Scientist: The target is a DUF4268 domain-containing protein from Alphaproteobacteria.

Target sequence: MTDDLQRYLQVFAQKATAAGLPVRNPGSNWVPLTPLARGSHVSLSVARNQIQVNLNNDDDADRTKFELLHADRAAVEKEVGEGLTWEKKDGRKKTSVRATMDAGYGDREWDAQHEWALRMISRFQRSFGTRLG

Starting minibinder: SQAAWDLFLQLILAAGNDEEEFREDTAGMSEAEARALLRRIARRQGVPDEEADAAFDEFWRRLQ

Modelled complex:
């Protein structure tokens, strides 16, 4: 049985590689990029009806990265072109910044989703790489 | 089932995780502890325990 999610991610990874993005091997429902700074990387995560582009700060127990980025939230969101979800969870070392599209592998037009994801990943890499690098 | 897997992925993405992160977060938990975590995630989204359990069972089955 062909898994639409696997095909979705494989096609996306091919497009991202062709666009020069430093993608790494896909997981079961996501594609990570090479870290843009120690402990921080961008990814695409995919479900049937939603996709997300995330900045993942995996080493942010003291929230230093999150607070640095959030202090510049207005500029970051202007550079990215939309409002973002800024998330820190008590008791967890990870913090994240996220863009969401309400479409996924269960919808008809994957190309539009892939193109949105490519644009958003590029903007995340530039905006957050400048600040964390 | 595919429906249970779809729900699992939807639940964890809404909570800010992907499958690998959920697996890492639950690594060292018993099945009961990991199930309780997914139930909490699901409750925050208005999903009943019965549906969360079906999603969890599918995730747990795939871990083998």
């Amino acid at each position: 049985m062909t898994d639409d999610l696997q095909r979705y991610l494989q096609v996306f990874a091919q497009k991202a590689t062709a666009a020069g993005l430093p993608v790494r091997n896909p997981g079961s429902n996501w594609v990570p990029l090479t870290p843009l700074a120690r402990g921080s990387h961008v990814s695409l995560s995919v479900a049937r009806n939603q996709i997300q582009v995330n900045l993942n700060n995996d080493d942010d127990a003291d929230r230093t990265k999150f607070e640095l980025l959030h202090a510049d939230r207005a500029a970051v969101e202007k550079e990215v072109g939309e409002g973002l979800t800024w998330e820190k969870k008590d008791g967890r070392k990870k913090t994240s910044v996220r863009a969401t599209m309400d479409a996924g592998y269960g919808d008809r037009e994957w190309d539009a989703q892939h193109e949105w994801a490519l644009r958003m990943i590029s903007r995340f890499q530039r905006s957050f790489g400048t600040r964390l690098g | 089932s595919q429906a249970a897997w779809d729900l699992f992925l939807q639940l964890i993405l809404a909570a800010g995780n992907d499958e690998e992160e959920f697996r890492e977060d639950t690594a060292g938990m018993s099945e009961a502890e990991a199930r309780a975590l997914l139930r909490r995630i699901a409750r925050r989204q208005g999903v009943p325990d019965e549906e969360a359990d079906a999603a969890f069972d599918e995730f747990w089955r795939r871990l083998q």

All structures here are computed, so every binding effect is a prediction rather than a measurement.

After D25->E, how well does the binder bind?

Colleague: Probably about as well as the starting design, which remains the baseline. Either acid forms a salt bridge with the target's R92, so glutamate's extra reach seems to add nothing.

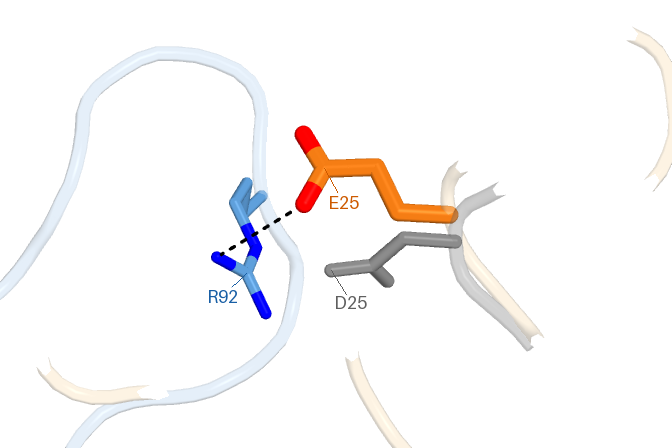
D25->E beside target R92, with the old side chain gray, the new one orange and target residues blue. Here and below, any dashes link polar atoms that lie close in one sampled model; some don't hold up in repeat predictions, and the text doesn't count them.

Scientist: Would E20->K make a stronger or weaker binder?

Colleague: Neither, by prediction. Lysine rests against the target's W30 as glutamate does, and binder E21 gains a salt bridge to target R92. In this design, the charge at this helix 2 position appears unimportant.

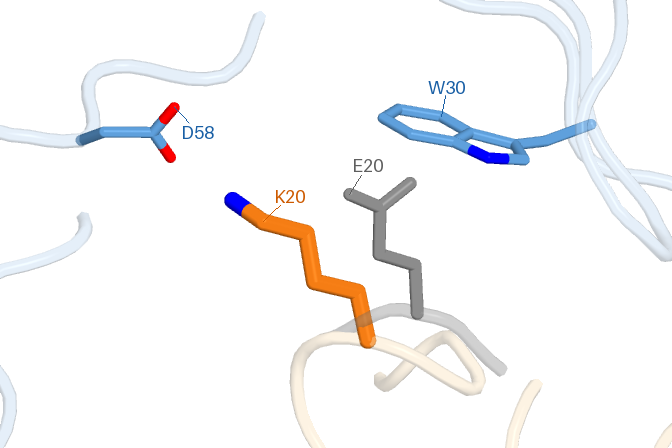
E20->K with target W30 and D58.

Scientist: Does L9->T, in helix 1, enhance binding?

Colleague: No, predicted binding falls. Leucine lies against the target's N29, whereas the threonine candidate cannot be placed reliably. A shorter, more polar side chain may cover that surface poorly.

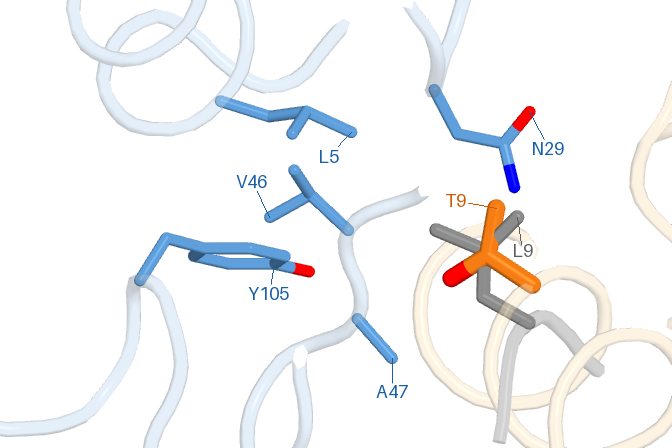
L9->T near target N29, A47 and Y105.

Scientist: Is L9->I a favourable mutation?

Colleague: No, it is predicted to be unfavourable, again with an uncertain binding position. Isoleucine matches leucine's size and greasiness but branches nearer the backbone, as threonine does, which suggests that shape matters here.

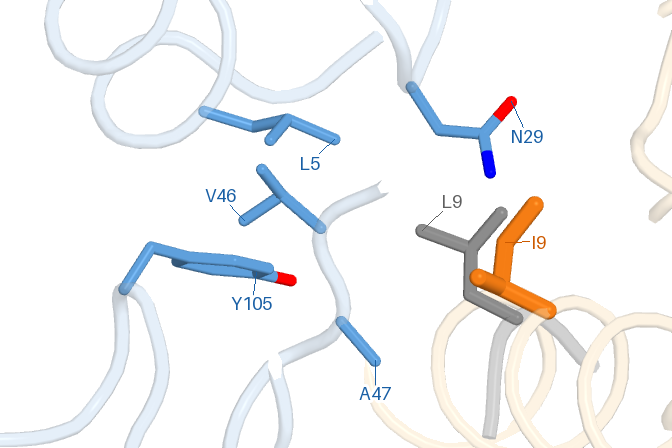
L9->I near target N29, A47 and Y105.

Scientist: Does L9->Y damage binding?

Colleague: It doesn't; modelled binding holds steady. Tyrosine keeps the contact with target N29 and reaches A47, while the binder shifts. Its D18 and E21 gain salt bridges to target K94 and R92, but its D6 leaves target R48 and its E19 loses a hydrogen bond to target S28. These changes may cancel out.

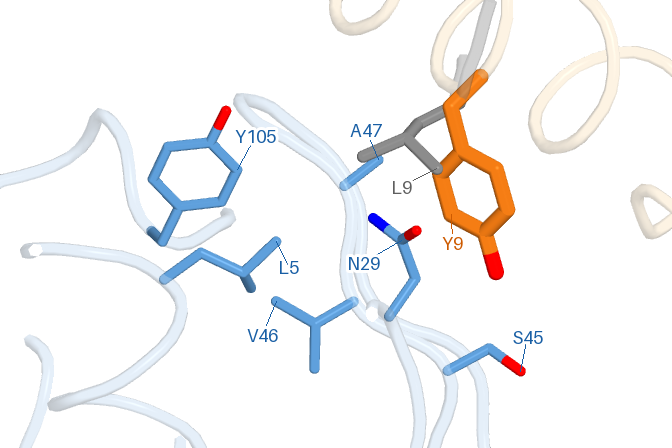
L9->Y among target N29, S45, A47 and Y105.

Scientist: Does A14->E weaken or strengthen the association?

Colleague: It is expected to do neither. This helix 1 alanine only grazes the target's Q50 and Q52. Glutamate hydrogen-bonds to Q50, and binder E21 pairs with target R92, but such polar contacts may only just repay the cost of shedding water.

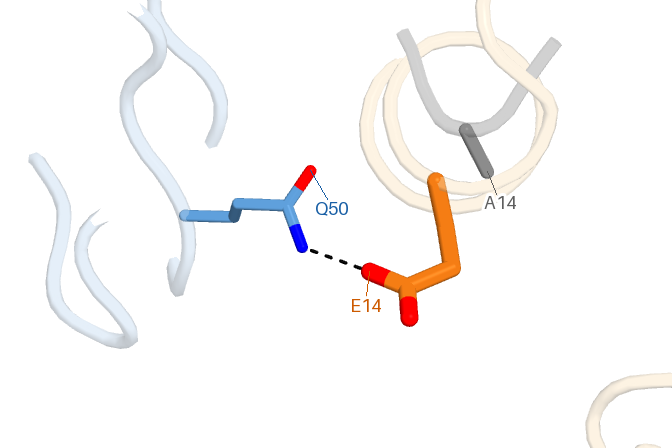
A14->E beside target Q50.

Scientist: After Q2->A, D6->L, L9->A and A15->S together, how well does it bind?

Colleague: Probably less well, and no dependable complex emerges. In the baseline, binder D6 forms a salt bridge with target R48 and a hydrogen bond with Y105, neither possible for leucine's side chain. Alanine also removes most of L9's bulk. Binder Q2 has no lasting contact and A15 only brushes target E87 and K89, so positions 6 and 9 are the likelier causes, though this candidate cannot separate them.

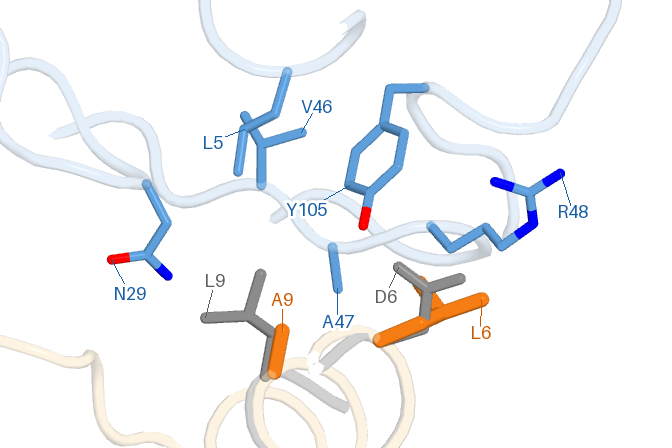
D6->L and L9->A laid onto the baseline pose, near target N29, R48 and Y105.

Scientist: Would you call the E19->V candidate stronger or weaker?

Colleague: Much stronger in the predictions, and it becomes the baseline. This helix 2 glutamate hydrogen-bonds to target S28; valine instead nestles against S28 and N29, with a backbone hydrogen bond to N29. Binder L9 now reaches target A47 and Y105, and binder E20 bonds to the backbone of S28. A compact, nonpolar side chain seems to let both helices settle closer.

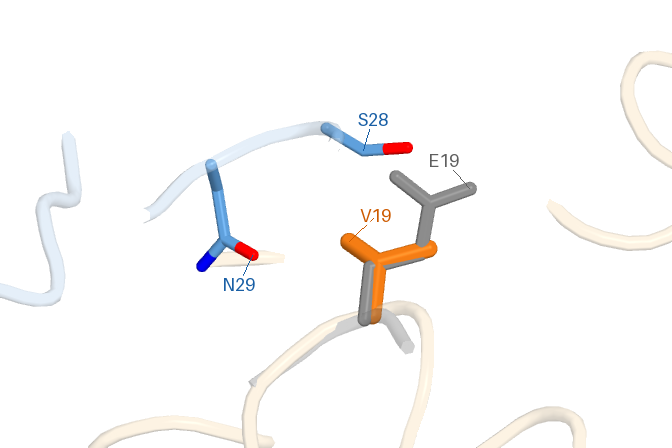
E19->V beside target S28 and N29.

Scientist: Does D18->N enhance binding?

Colleague: Yes, predicted binding improves greatly, so N18 joins V19 in the baseline. This loop position leans on the target's W30 before and after, and binder E20 now lies against that ring too. A neutral amide may suit the aromatic surface better than a charged acid, although the contacts hardly explain so large a gain.

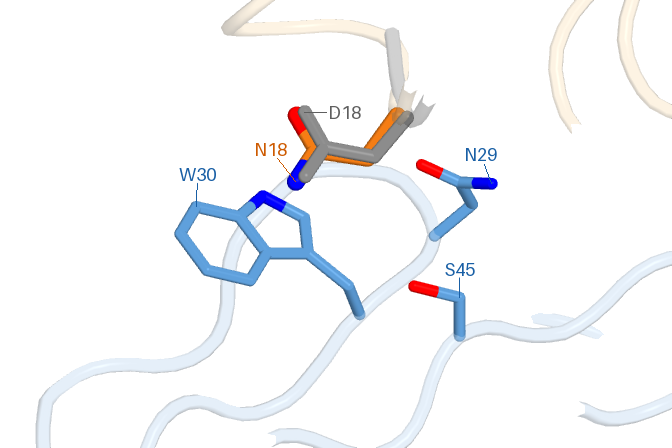
D18->N with target N29, W30 and S45.

Scientist: Is E20->T favourable?

Colleague: No, it is computed to be strongly unfavourable. Glutamate now spans the target's G27, S28 and W30, hydrogen-bonding to the latter two. Threonine keeps only the packing against W30, and binder V19 loses touch with S28. It is probably too short for that network. Lysine, tolerated in the starting design, is also long.

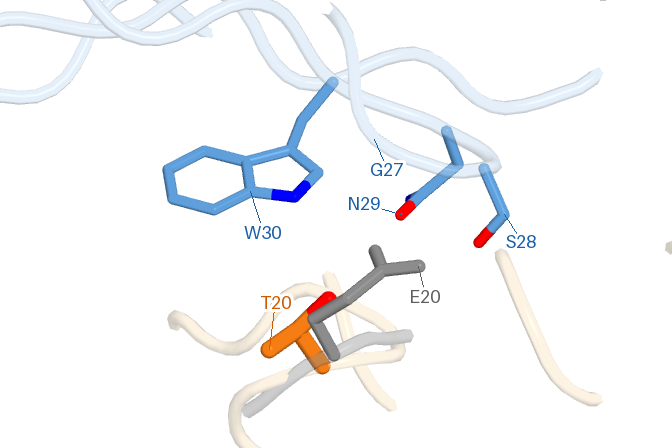
E20->T with target G27, S28, N29 and W30.

Scientist: Does E21->D harm binding?

Colleague: It doesn't; predicted binding is stable, and the baseline keeps E21. Either acid on helix 2 forms the salt bridge to target K94, so length seems to matter little. Binder Q2 also gains a hydrogen bond to target Y105, without evident benefit.

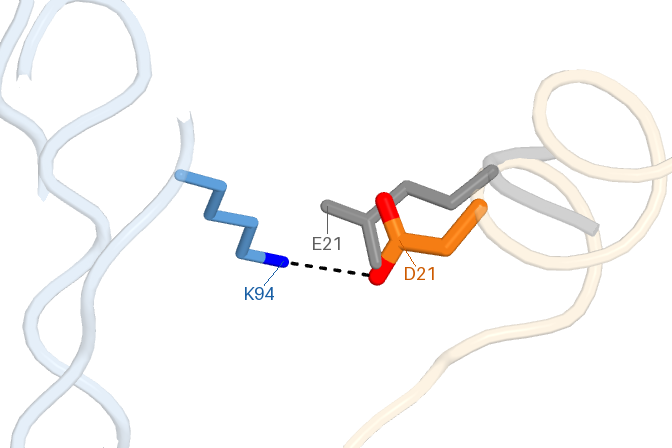
E21->D beside target K94.

Scientist: Do L9->E, L13->G, E20->R and D25->E together weaken or strengthen the association?

Colleague: They weaken it sharply in the model, leaving no trustworthy arrangement to inspect. In the baseline, L13 on helix 1 covers target S45, V46, A47 and Q52. Glycine removes that side chain and tends to loosen helices. Meanwhile, position 9 takes on a charge where leucine provides packing, and position 20 reverses its charge. Any of these could contribute.

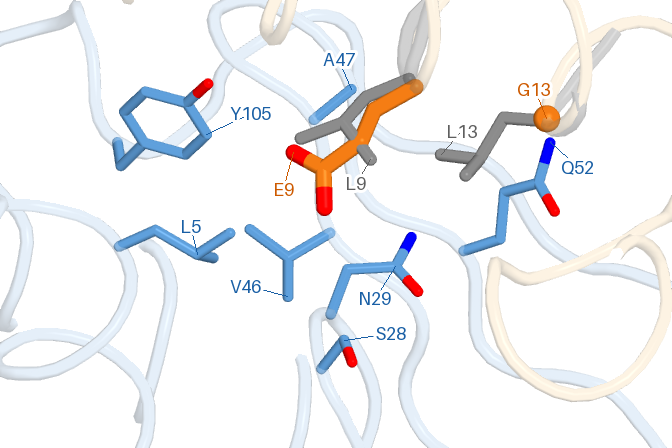
L13->G and L9->E laid onto the baseline pose, near target N29, A47, Q52 and Y105.

Scientist: How well does it bind after L9->W?

Colleague: Probably far less well. Leucine fits against target N29, A47 and Y105, while the tryptophan candidate finds no convincing placement. Since the starting design tolerates tyrosine, a ring alone is unlikely to be the problem, but tryptophan's double ring may be too bulky.

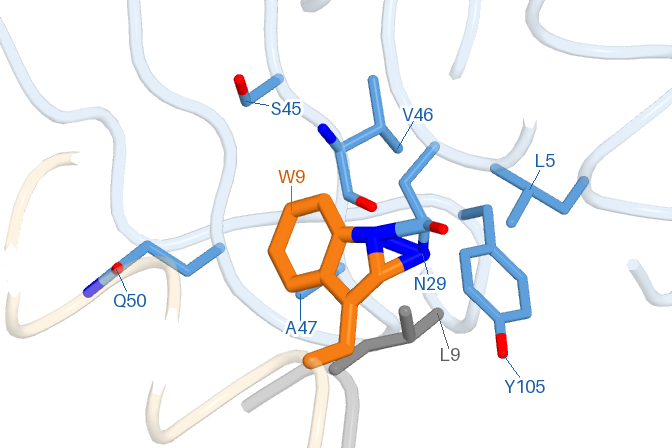
L9->W among target L5, N29, A47 and Y105.

Scientist: Would L13->T give a stronger or weaker binder?

Colleague: Neither; the prediction is comparable, and the baseline stands. Threonine loses target V46 but keeps S45, A47 and the backbone hydrogen bond to Q52, and adds a hydrogen bond to N29. Binder Q10 and A14 gain hydrogen bonds to target N49 and Q50. These polar contacts may offset the smaller nonpolar surface.

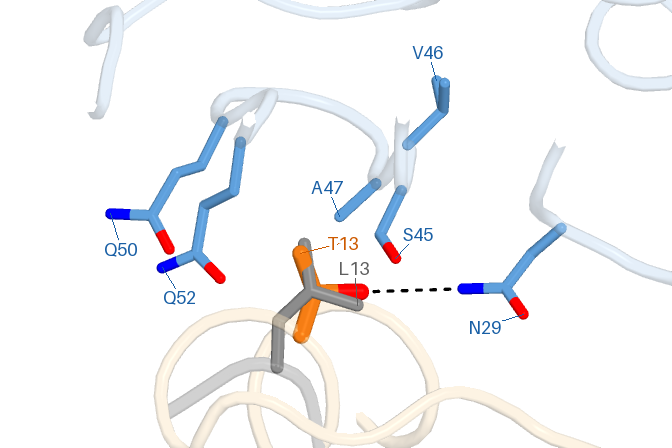
L13->T among target N29, S45, V46, A47 and Q52.

Scientist: Does combining Q10->E, L13->V, D25->E and I41->V enhance binding?

Colleague: Yes, predicted binding improves, and all four enter the baseline. On helix 1, Q10 only skims target A47, whereas E10 hydrogen-bonds to Q50 and to the backbone of R48 and N49. A carboxylate is well suited to accepting bonds from a loop's backbone amides. Binder V13 trades target V46 for Q50, E25 loses its salt bridge to target R92, and position 41 on helix 3 makes no steady contact either way.

Elsewhere, binder Q2 meets target M1, binder D6 settles against target Y105, and binder N18 hydrogen-bonds to target W30. E10 is a plausible contributor, but no candidate isolates it.

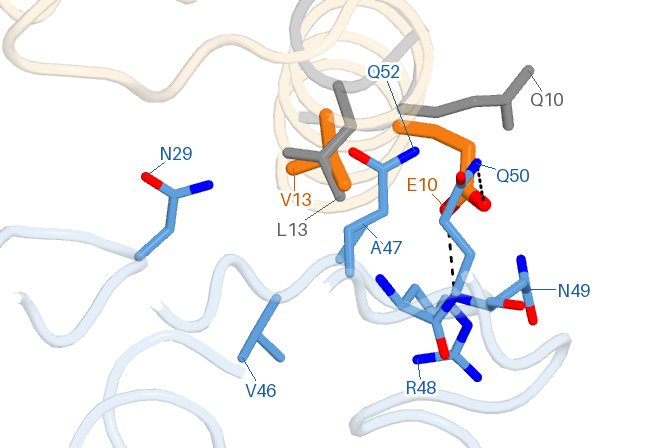
L13->V and Q10->E with target A47, R48, N49, Q50 and Q52.

Scientist: Is D6->L favourable on its own?

Colleague: No, it is predicted to be very unfavourable. Aspartate's salt bridge to target R48 and hydrogen bond to Y105 vanish, and leucine hardly reaches either residue. Binder L9 also loses target A47 and Y105, and binder V19 no longer rests against target N29. The acid appears to anchor helix 1 and so support packing further along.

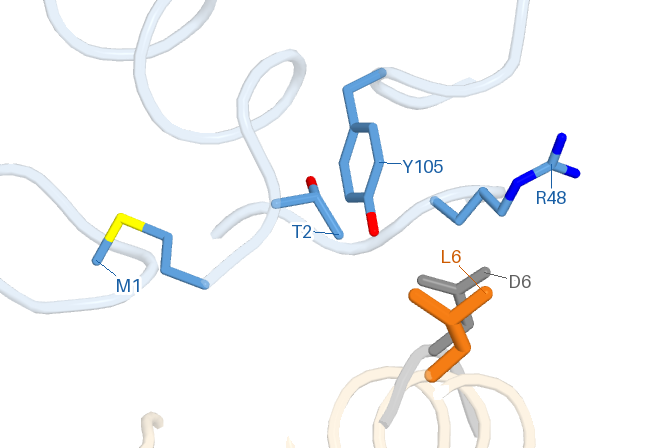
D6->L near target T2, R48 and Y105.

Scientist: Does V13->F damage binding?

Colleague: It does; modelled binding suffers badly. Phenylalanine touches everything valine does, plus target V46, but the backbone hydrogen bond to Q52 disappears. Binder D6 and L9 also lose their packing against target Y105. The large ring may prop helix 1 out of position, which new contacts near the target's N terminus apparently cannot offset.

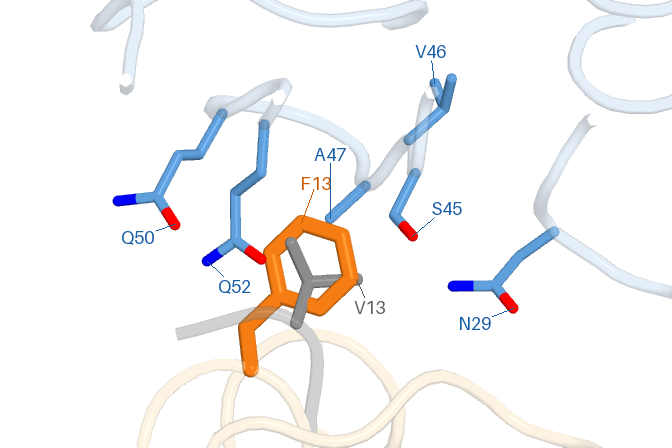
V13->F among target S45, V46, A47, Q50 and Q52.

Scientist: Does V13->L weaken or strengthen the association?

Colleague: Neither, by prediction, so V13 stays. Leucine regains target V46 and preserves the backbone bond to Q52. Binder N17 gains a hydrogen bond to target R92, while binder E10 and N18 lose theirs to target Q50 and W30. The tie suggests that valine alone does not explain the gain from the four combined mutations.

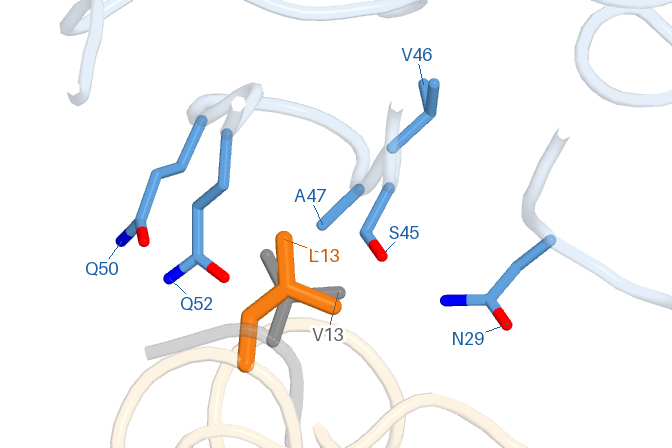
V13->L among target S45, V46, A47, Q50 and Q52.

Scientist: Which design is best overall?

Colleague: The one carrying Q10->E, L13->V, D18->N, E19->V, D25->E and I41->V. It is predicted to bind far better than the start, with a confidently modelled interface.

Its sequence: SQAAWDLFLELIVAAGNNVEEFREETAGMSEAEARALLRRVARRQGVPDEEADAAFDEFWRRLQ

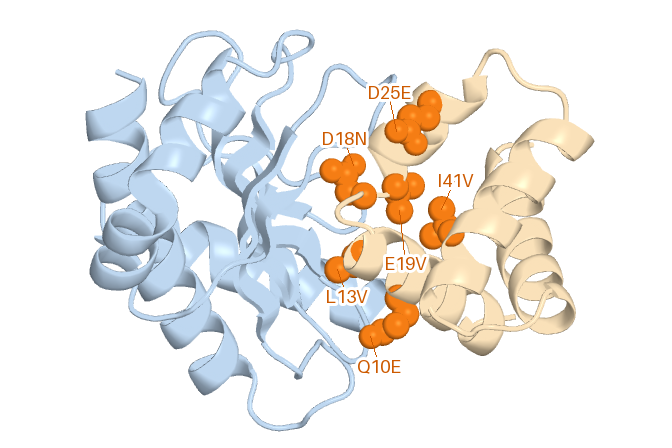
The final complex, with the target pale blue, the binder pale orange and side chains that differ from the start as orange spheres.

Scientist: What does this target want from a binder?

Colleague: The predictions most clearly favor neutral asparagine at binder position 18, against target W30, and compact valine at 19, against target S28 and N29. Beside them, they favor glutamate at 20, long enough to bond with target S28 and W30, and either acid at 21, facing target K94.

On helix 1, they favor aspartate at 6 for target R48 and Y105, and leucine at 9 for target N29, A47 and Y105. Position 13 accepts valine, leucine or threonine, all of which preserve the backbone bond to target Q52. Glutamate at 10 may help by gripping the target's loop from R48 to Q50, while the single mutations at 14 and 25 make little difference.

The predictions argue against leucine at 6, threonine, isoleucine or tryptophan at 9, phenylalanine at 13, the original acids at 18 and 19, and threonine at 20.